Biochemist: The target is small ribosomal subunit protein uS15: MSITAERKQELITEYATKAGDTGSPEVQVAVLSERISNLTNHFKSHKKDNHSRRGLLKMVSQRRRLLDYLKEVNHSRYQVLIEKLGLRR

The starting design is a 64-residue minibinder: MSKIERKFERFVDRVDELIKSGQIEEARQLIDAFDEFLDRSRGGDYFYQDLKTIIQLYRDQVND

In silico complex, binder last:
């Protein structure tokens, strides 16, 4: 579930909505999506790690809340983010 | 918290309990029942896909 500082900076750079943006919904969702992917892959070799599975549920719920928030306050940004993340389908 | 989120949390609590107690067939049956419930609820968005992913992780654990 961990993410390196280098990888996090790459996501911030790619998803920043403007220069200096380190905490927008776009950045937060991108970081969560990476952690979700890493933790899901972790289970391919650690199928019995129940405590981390609870962490996965928390992260997918958090991502949903951030996306719901963005959708309400700025639908255009929401659509761009969903498409960029591959969540549109 | 939405209804589906509350239902899923209760499902996870129960499956974890069954697995911990060695009741693997009961866990498998509950996993299958909830998977069917999600299918009947017609979830097409990313969140339903997230839940299906977690269900598959449980299915892989009990079928391994």
């Amino acid at each position: 579930m961990s993410i390196t500082a280098e990888r996090k900076q790459e996501l911030i750079t790619e998803y920043a909505t403007k220069a200096g943006d380190t905490g927008s919904p776009e950045v937060q969702v991108a970081v969560l999506s990476e952690r979700i992917s890493n933790l899901t892959n972790h289970f391919k070799s650690h199928k019995k790690d129940n405590h981390s599975r609870r962490g996965l549920l928390k992260m997918v719920s958090q991502r949903r809340r951030l996306l719901d928030y963005l959708k309400e306050v700025n639908h255009s940004r929401y659509q761009v983010l969903i498409e960029k993340l591959g969540l549109r389908r | 918290m939405s209804k589906i989120e509350r239902k899923f949390e209760r499902f996870v609590d129960r499956v974890d309990e069954l697995i911990k107690s060695g009741q693997i067939e009961e866990a498998r049956q509950l996993i299958d029942a909830f998977d069917e419930f999600l299918d009947r609820s017609r979830g097409g968005d990313y969140f339903y896909q997230d839940l299906k992913t977690i269900i598959q992780l449980y299915r892989d654990q009990v079928n391994d």

How does it sit?

Structural biologist: Binder helix 3 lies along a hydrophobic strip formed by target F43, L56, L57, V60 and L67. Target arginines flank the strip, and acidic residues on binder helices 1 and 3 pair with R54 and R63. All structures and outcomes here are model predictions, untested by experiment. Each mutant is compared with the reference, the best design so far.

Biochemist: Take F8→M + Y58→W in the binder. F8 rests on target L57, and Y58 on target R53.

Structural biologist: Predicted binding is reduced. Both replacements keep the same partners, and binder E5 gains a salt bridge to target R65, so the contacts don't explain the decline.

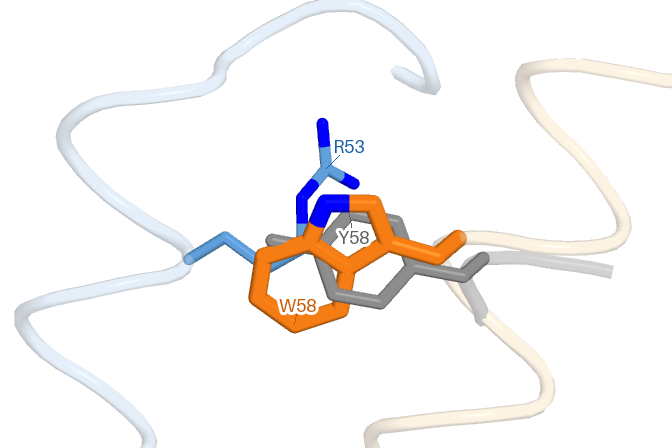
Y58→W beside target R53, with the old side chain gray, the new one orange and target residues blue. These views use one predicted model apiece and draw its polar contacts as dashes; some don't hold up in repeat predictions, and the text doesn't count them.

Biochemist: What about Y58→D + Q61→D? Q61 lies against target K47 and K48 and hydrogen-bonds to R53, which Y58 also touches.

Structural biologist: The modelled interaction gets weaker. Both aspartates form salt bridges with target R53, but position 61 leaves target K48 and binder D16 loses target R54. Extra charge pairs may not repay the lost side-chain bulk.

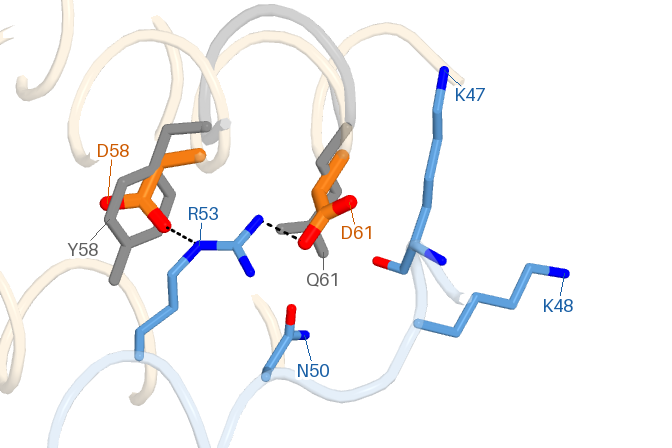
Y58→D + Q61→D with target K47, K48, N50 and R53.

Biochemist: Neither E25, on helix 2, nor Q49, on helix 3, has a steady target contact. How does E25→D + Q49→R fare?

Structural biologist: It is predicted to be advantageous and becomes the reference. R49 hydrogen-bonds to the backbone of target L87 and R88, while D25 still has no steady partner. Arginine's reach and multiple hydrogen-bond donors make it the likelier contributor, though the pair isn't separated.

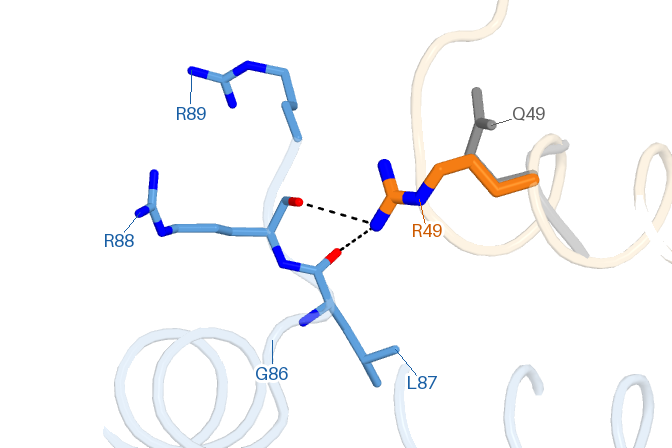
Q49→R with target G86, L87, R88 and R89.

Biochemist: Then R49→H + L57→Y, changing that arginine and the binder leucine that sits on target F43?

Structural biologist: This mutant is far less likely to bind, by the model. H49 loses the backbone hydrogen bonds, probably being too short. Y57 touches target T40 and F43, but its bulk may disturb its neighbours, since binder I54 loses target R53.

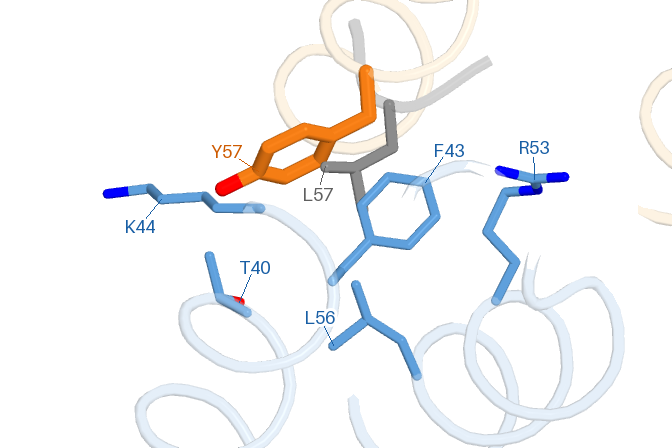
L57→Y with target T40, F43, K44, R53 and L56.

Biochemist: E5→D + E9→D shortens two helix 1 acids. E5 pairs with target R64 in the reference, and E9 only grazes target L57.

Structural biologist: Predicted binding is greatly reduced. Both contacts survive, and losing the contact between binder I54 and target R53 hardly explains so large a drop. Aspartate favors helices less than glutamate does, which may contribute.

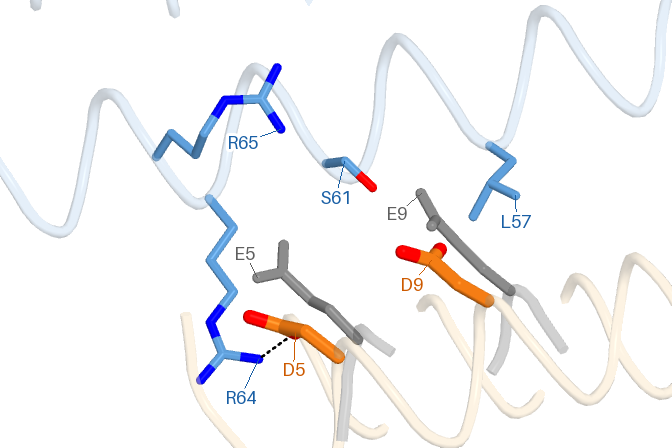
E5→D + E9→D with target L57, S61, R64 and R65.

Biochemist: And E9→Q + F47→A? Besides E9's marginal contact, this alters a ring lying on target V60 and R64.

Structural biologist: It is predicted to be severely damaging, and the model cannot place the binder with confidence. Removing a large hydrophobic anchor is the plausible cause, although E9 loses its charge at the same time.

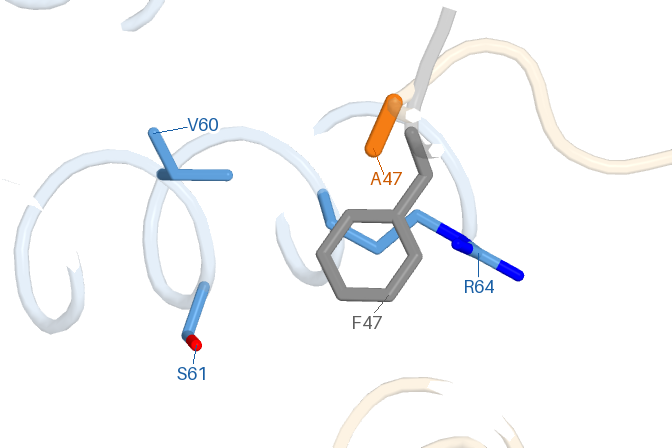
F47→A with target V60, S61 and R64.

Biochemist: D50 touches target V60 and forms a salt bridge with R63, while binder L57 covers target F43. What does D50→E + L57→A do?

Structural biologist: The modelled interaction gets much weaker. E50 keeps both partners, but A57 leaves target F43 and only brushes R53. Binder E5 and Y46 also lose target R64. I suspect the uncovered phenylalanine, without being able to clear E50.

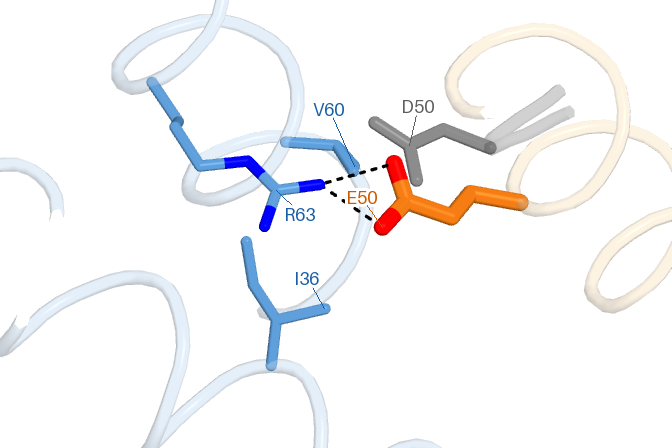
D50→E with target I36, V60 and R63.

Biochemist: Consider D16→T + L57→V, which replaces an acid paired with target R54 and the same leucine on F43.

Structural biologist: Predicted binding falls sharply. V57 touches target F43 and R53, but T16 has no steady partner, and binder V12, I54 and Q61 each lose a contact. The missing charge and valine's shorter, branched shape could both loosen the fit.

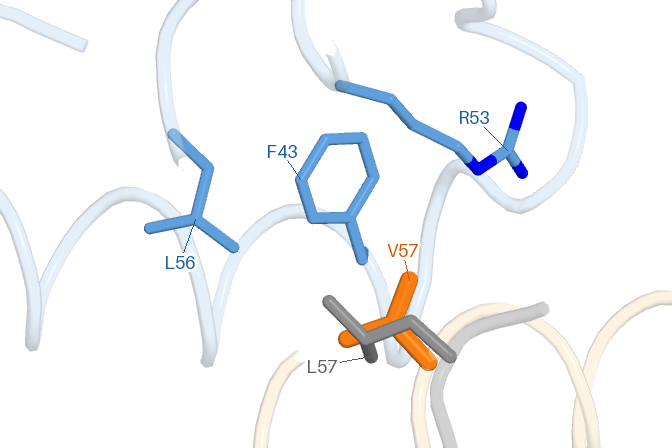
L57→V with target F43, R53 and L56.

Biochemist: How about V15→A + Q61→L? V15 makes no lasting target contact; Q61 touches target K48 and hydrogen-bonds to R53.

Structural biologist: The modelled interaction gets stronger, making this the new reference. L61 nestles against target K48, N50 and R53, and its backbone hydrogen-bonds to K48. Binder E9 now pairs with target R54 in place of D16, and binder D60 meets target K47. Leucine probably suits the nonpolar stems of lysine and arginine, though A15 may help indirectly.

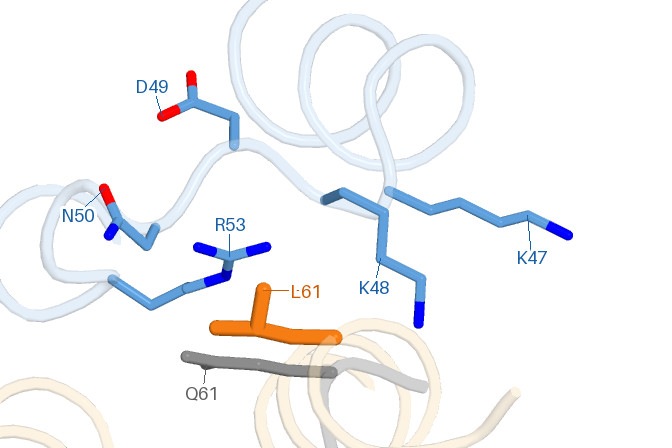
Q61→L with target K47, K48, D49, N50 and R53.

Biochemist: E9 now touches target L57 as well as pairing with R54, and binder L57 contacts target F43 and R53. What happens with E9→V + L57→M?

Structural biologist: Predicted binding is essentially unchanged, and the reference stays. V9 keeps both neighbours without the salt bridge, while M57 spreads over target T40, F43, R53 and L56. Flexible methionine seems an acceptable stand-in for leucine, though a gain and a loss could be cancelling.

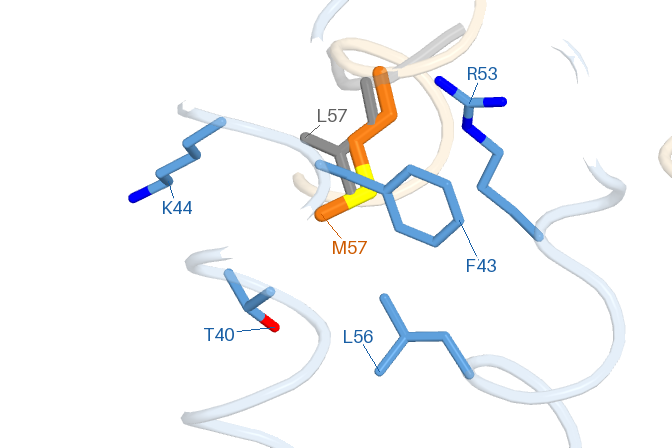
L57→M with target T40, F43, K44, R53 and L56.

Biochemist: R49→K + I54→V keeps each residue's chemical class. R49 hydrogen-bonds to the target R88 backbone, and I54 lies on target L56 and L57.

Structural biologist: The pair is predicted to be highly damaging. K49 finds no steady contact, and V54 keeps only target L56. Positive charge alone apparently cannot replace arginine's hydrogen bonding, and valine may be too small to span both leucines.

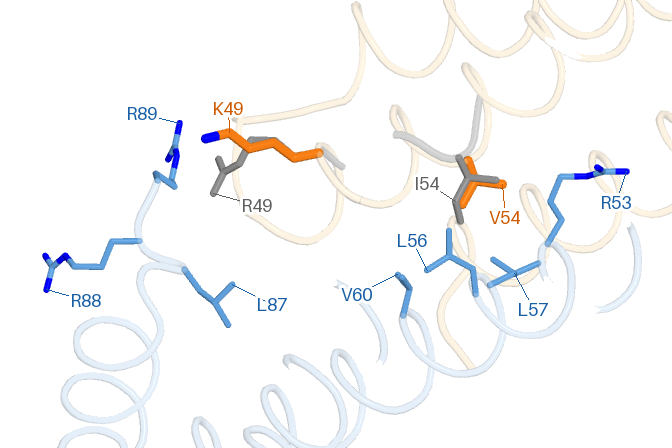
R49→K + I54→V with target R53, L56, L57, V60, L87, R88 and R89.

Biochemist: What of F8→W + D60→E? F8 sits on target L57; D60 touches target K47 and makes a backbone hydrogen bond to K48.

Structural biologist: By the model, it is much less likely to bind. W8 stays on target L57 and E60 on K47, but the hydrogen bond disappears, and binder L61 loses target R53. The larger side chains may shift the binder, and new salt bridges from its D16 to target R53 and R54 don't compensate.

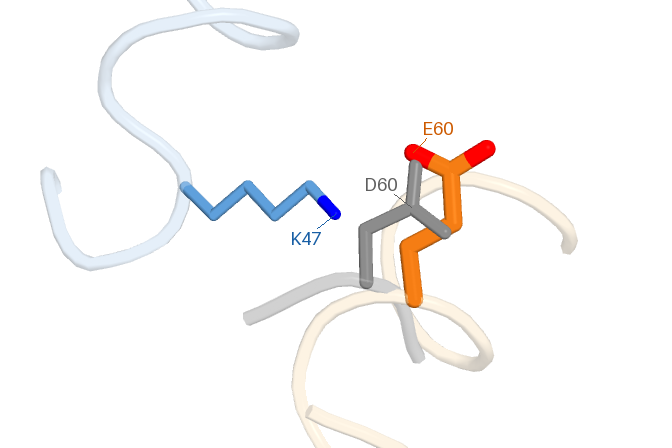
D60→E beside target K47.

Biochemist: Y46 lies across target R64, L67 and L87, and binder L57 on target F43 and R53. What follows from Y46→K + L57→F?

Structural biologist: A large reduction in predicted binding. K46 retains only target L87 and brings positive charge close to R63, so repulsion probably compounds the lost packing. F57 touches target T40, F43 and L56, but both mutants with a ring there fare badly, each alongside another suspect substitution.

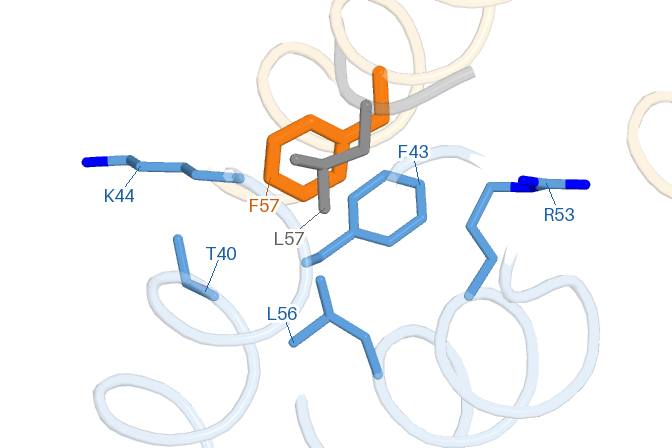
L57→F with target T40, F43, K44, R53 and L56.

Biochemist: And D16→Y + D60→E? In this reference D16 hydrogen-bonds to target S52, with D60 against target K47 and K48.

Structural biologist: The modelled interaction becomes far weaker. Y16 trades the hydrogen bond for contact with target N50, and E60 has no steady partner. Both mutants carrying E60 lose the bond to target K48, hinting that the shorter aspartate fits better, though neither isolates it.

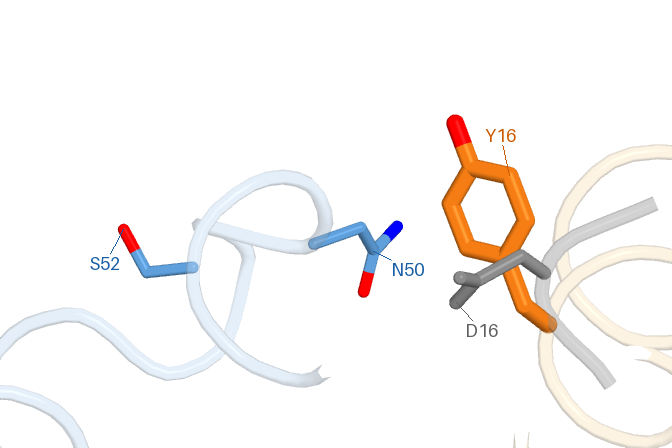
D16→Y with target N50 and S52.

Biochemist: F47→N + L61→A changes the ring on target V60 and R64, and the leucine against target K48, N50 and R53.

Structural biologist: That is predicted to be damaging. N47 keeps both neighbours, but binder Y46 loses all three of its own. A61 retains only the backbone hydrogen bond. Hydrophobic bulk seems useful at both ends of helix 3, and F47 may help position Y46.

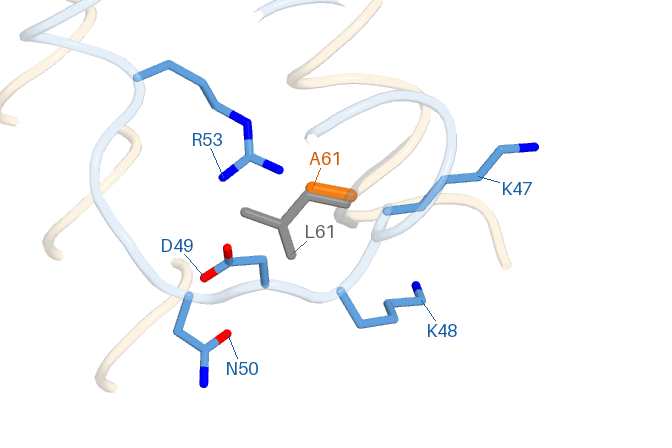
L61→A with target K47, K48, D49, N50 and R53.

Biochemist: What about V12→A + D45→E? V12 touches target R54, and D45, in a binder loop, forms a salt bridge with target R89.

Structural biologist: The model makes this mutant less likely to bind. Both residues still touch their partners, but the salt bridge to target R89 is gone, and target R54 pairs with binder D16 instead of E9. Side-chain length probably matters in positioning these arginines.

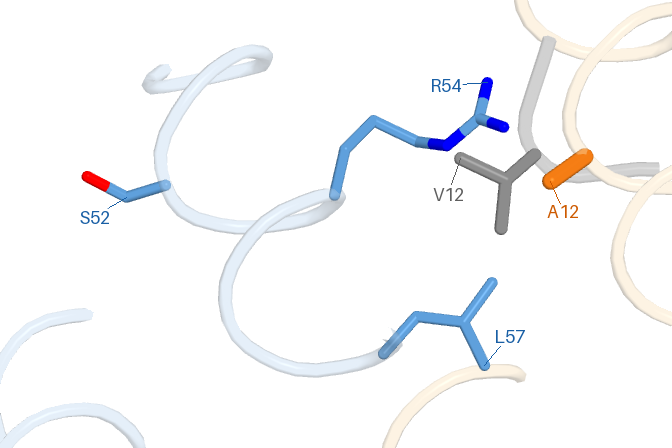
V12→A with target S52, R54 and L57.

Biochemist: Which design is best overall?

Structural biologist: The one carrying V15→A + E25→D + Q49→R + Q61→L. Its predicted binding is greatly improved over the start, and its interface is modelled with confidence: MSKIERKFERFVDRADELIKSGQIDEARQLIDAFDEFLDRSRGGDYFYRDLKTIIQLYRDLVND

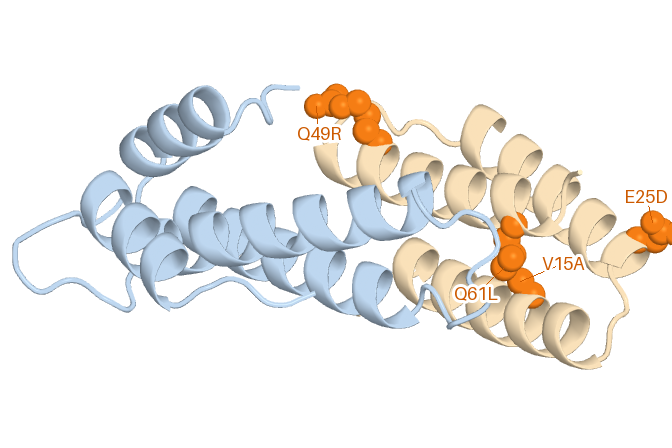
The whole final complex, with the target pale blue, the binder pale orange and side chains that differ from the start as orange spheres.

Biochemist: So what does this target want from a binder?

Structural biologist: The predictions favor a well-fitted hydrophobic face on helix 3: aromatic Y46 and F47 over target V60, R64 and L67, isoleucine at 54 on target L56 and L57, and leucine or perhaps methionine at 57 on target F43. They favor arginine at 49 to reach the target's C-terminal backbone, and leucine at 61 against target K48 and R53.

Around that face, the preferred design keeps F8 and V12 on helix 1, with acids near the target's basic residues: binder E5 by R65, E9 and D13 by R54, D45 by R89, D50 by R63 and D60 by K47.

The model argues against shrinking the hydrophobic anchors or trading them for charges, placing a ring at 57 or lysine at 46, and assuming that aspartate and glutamate are interchangeable. Because the substitutions come in pairs, each single-position preference remains an inference.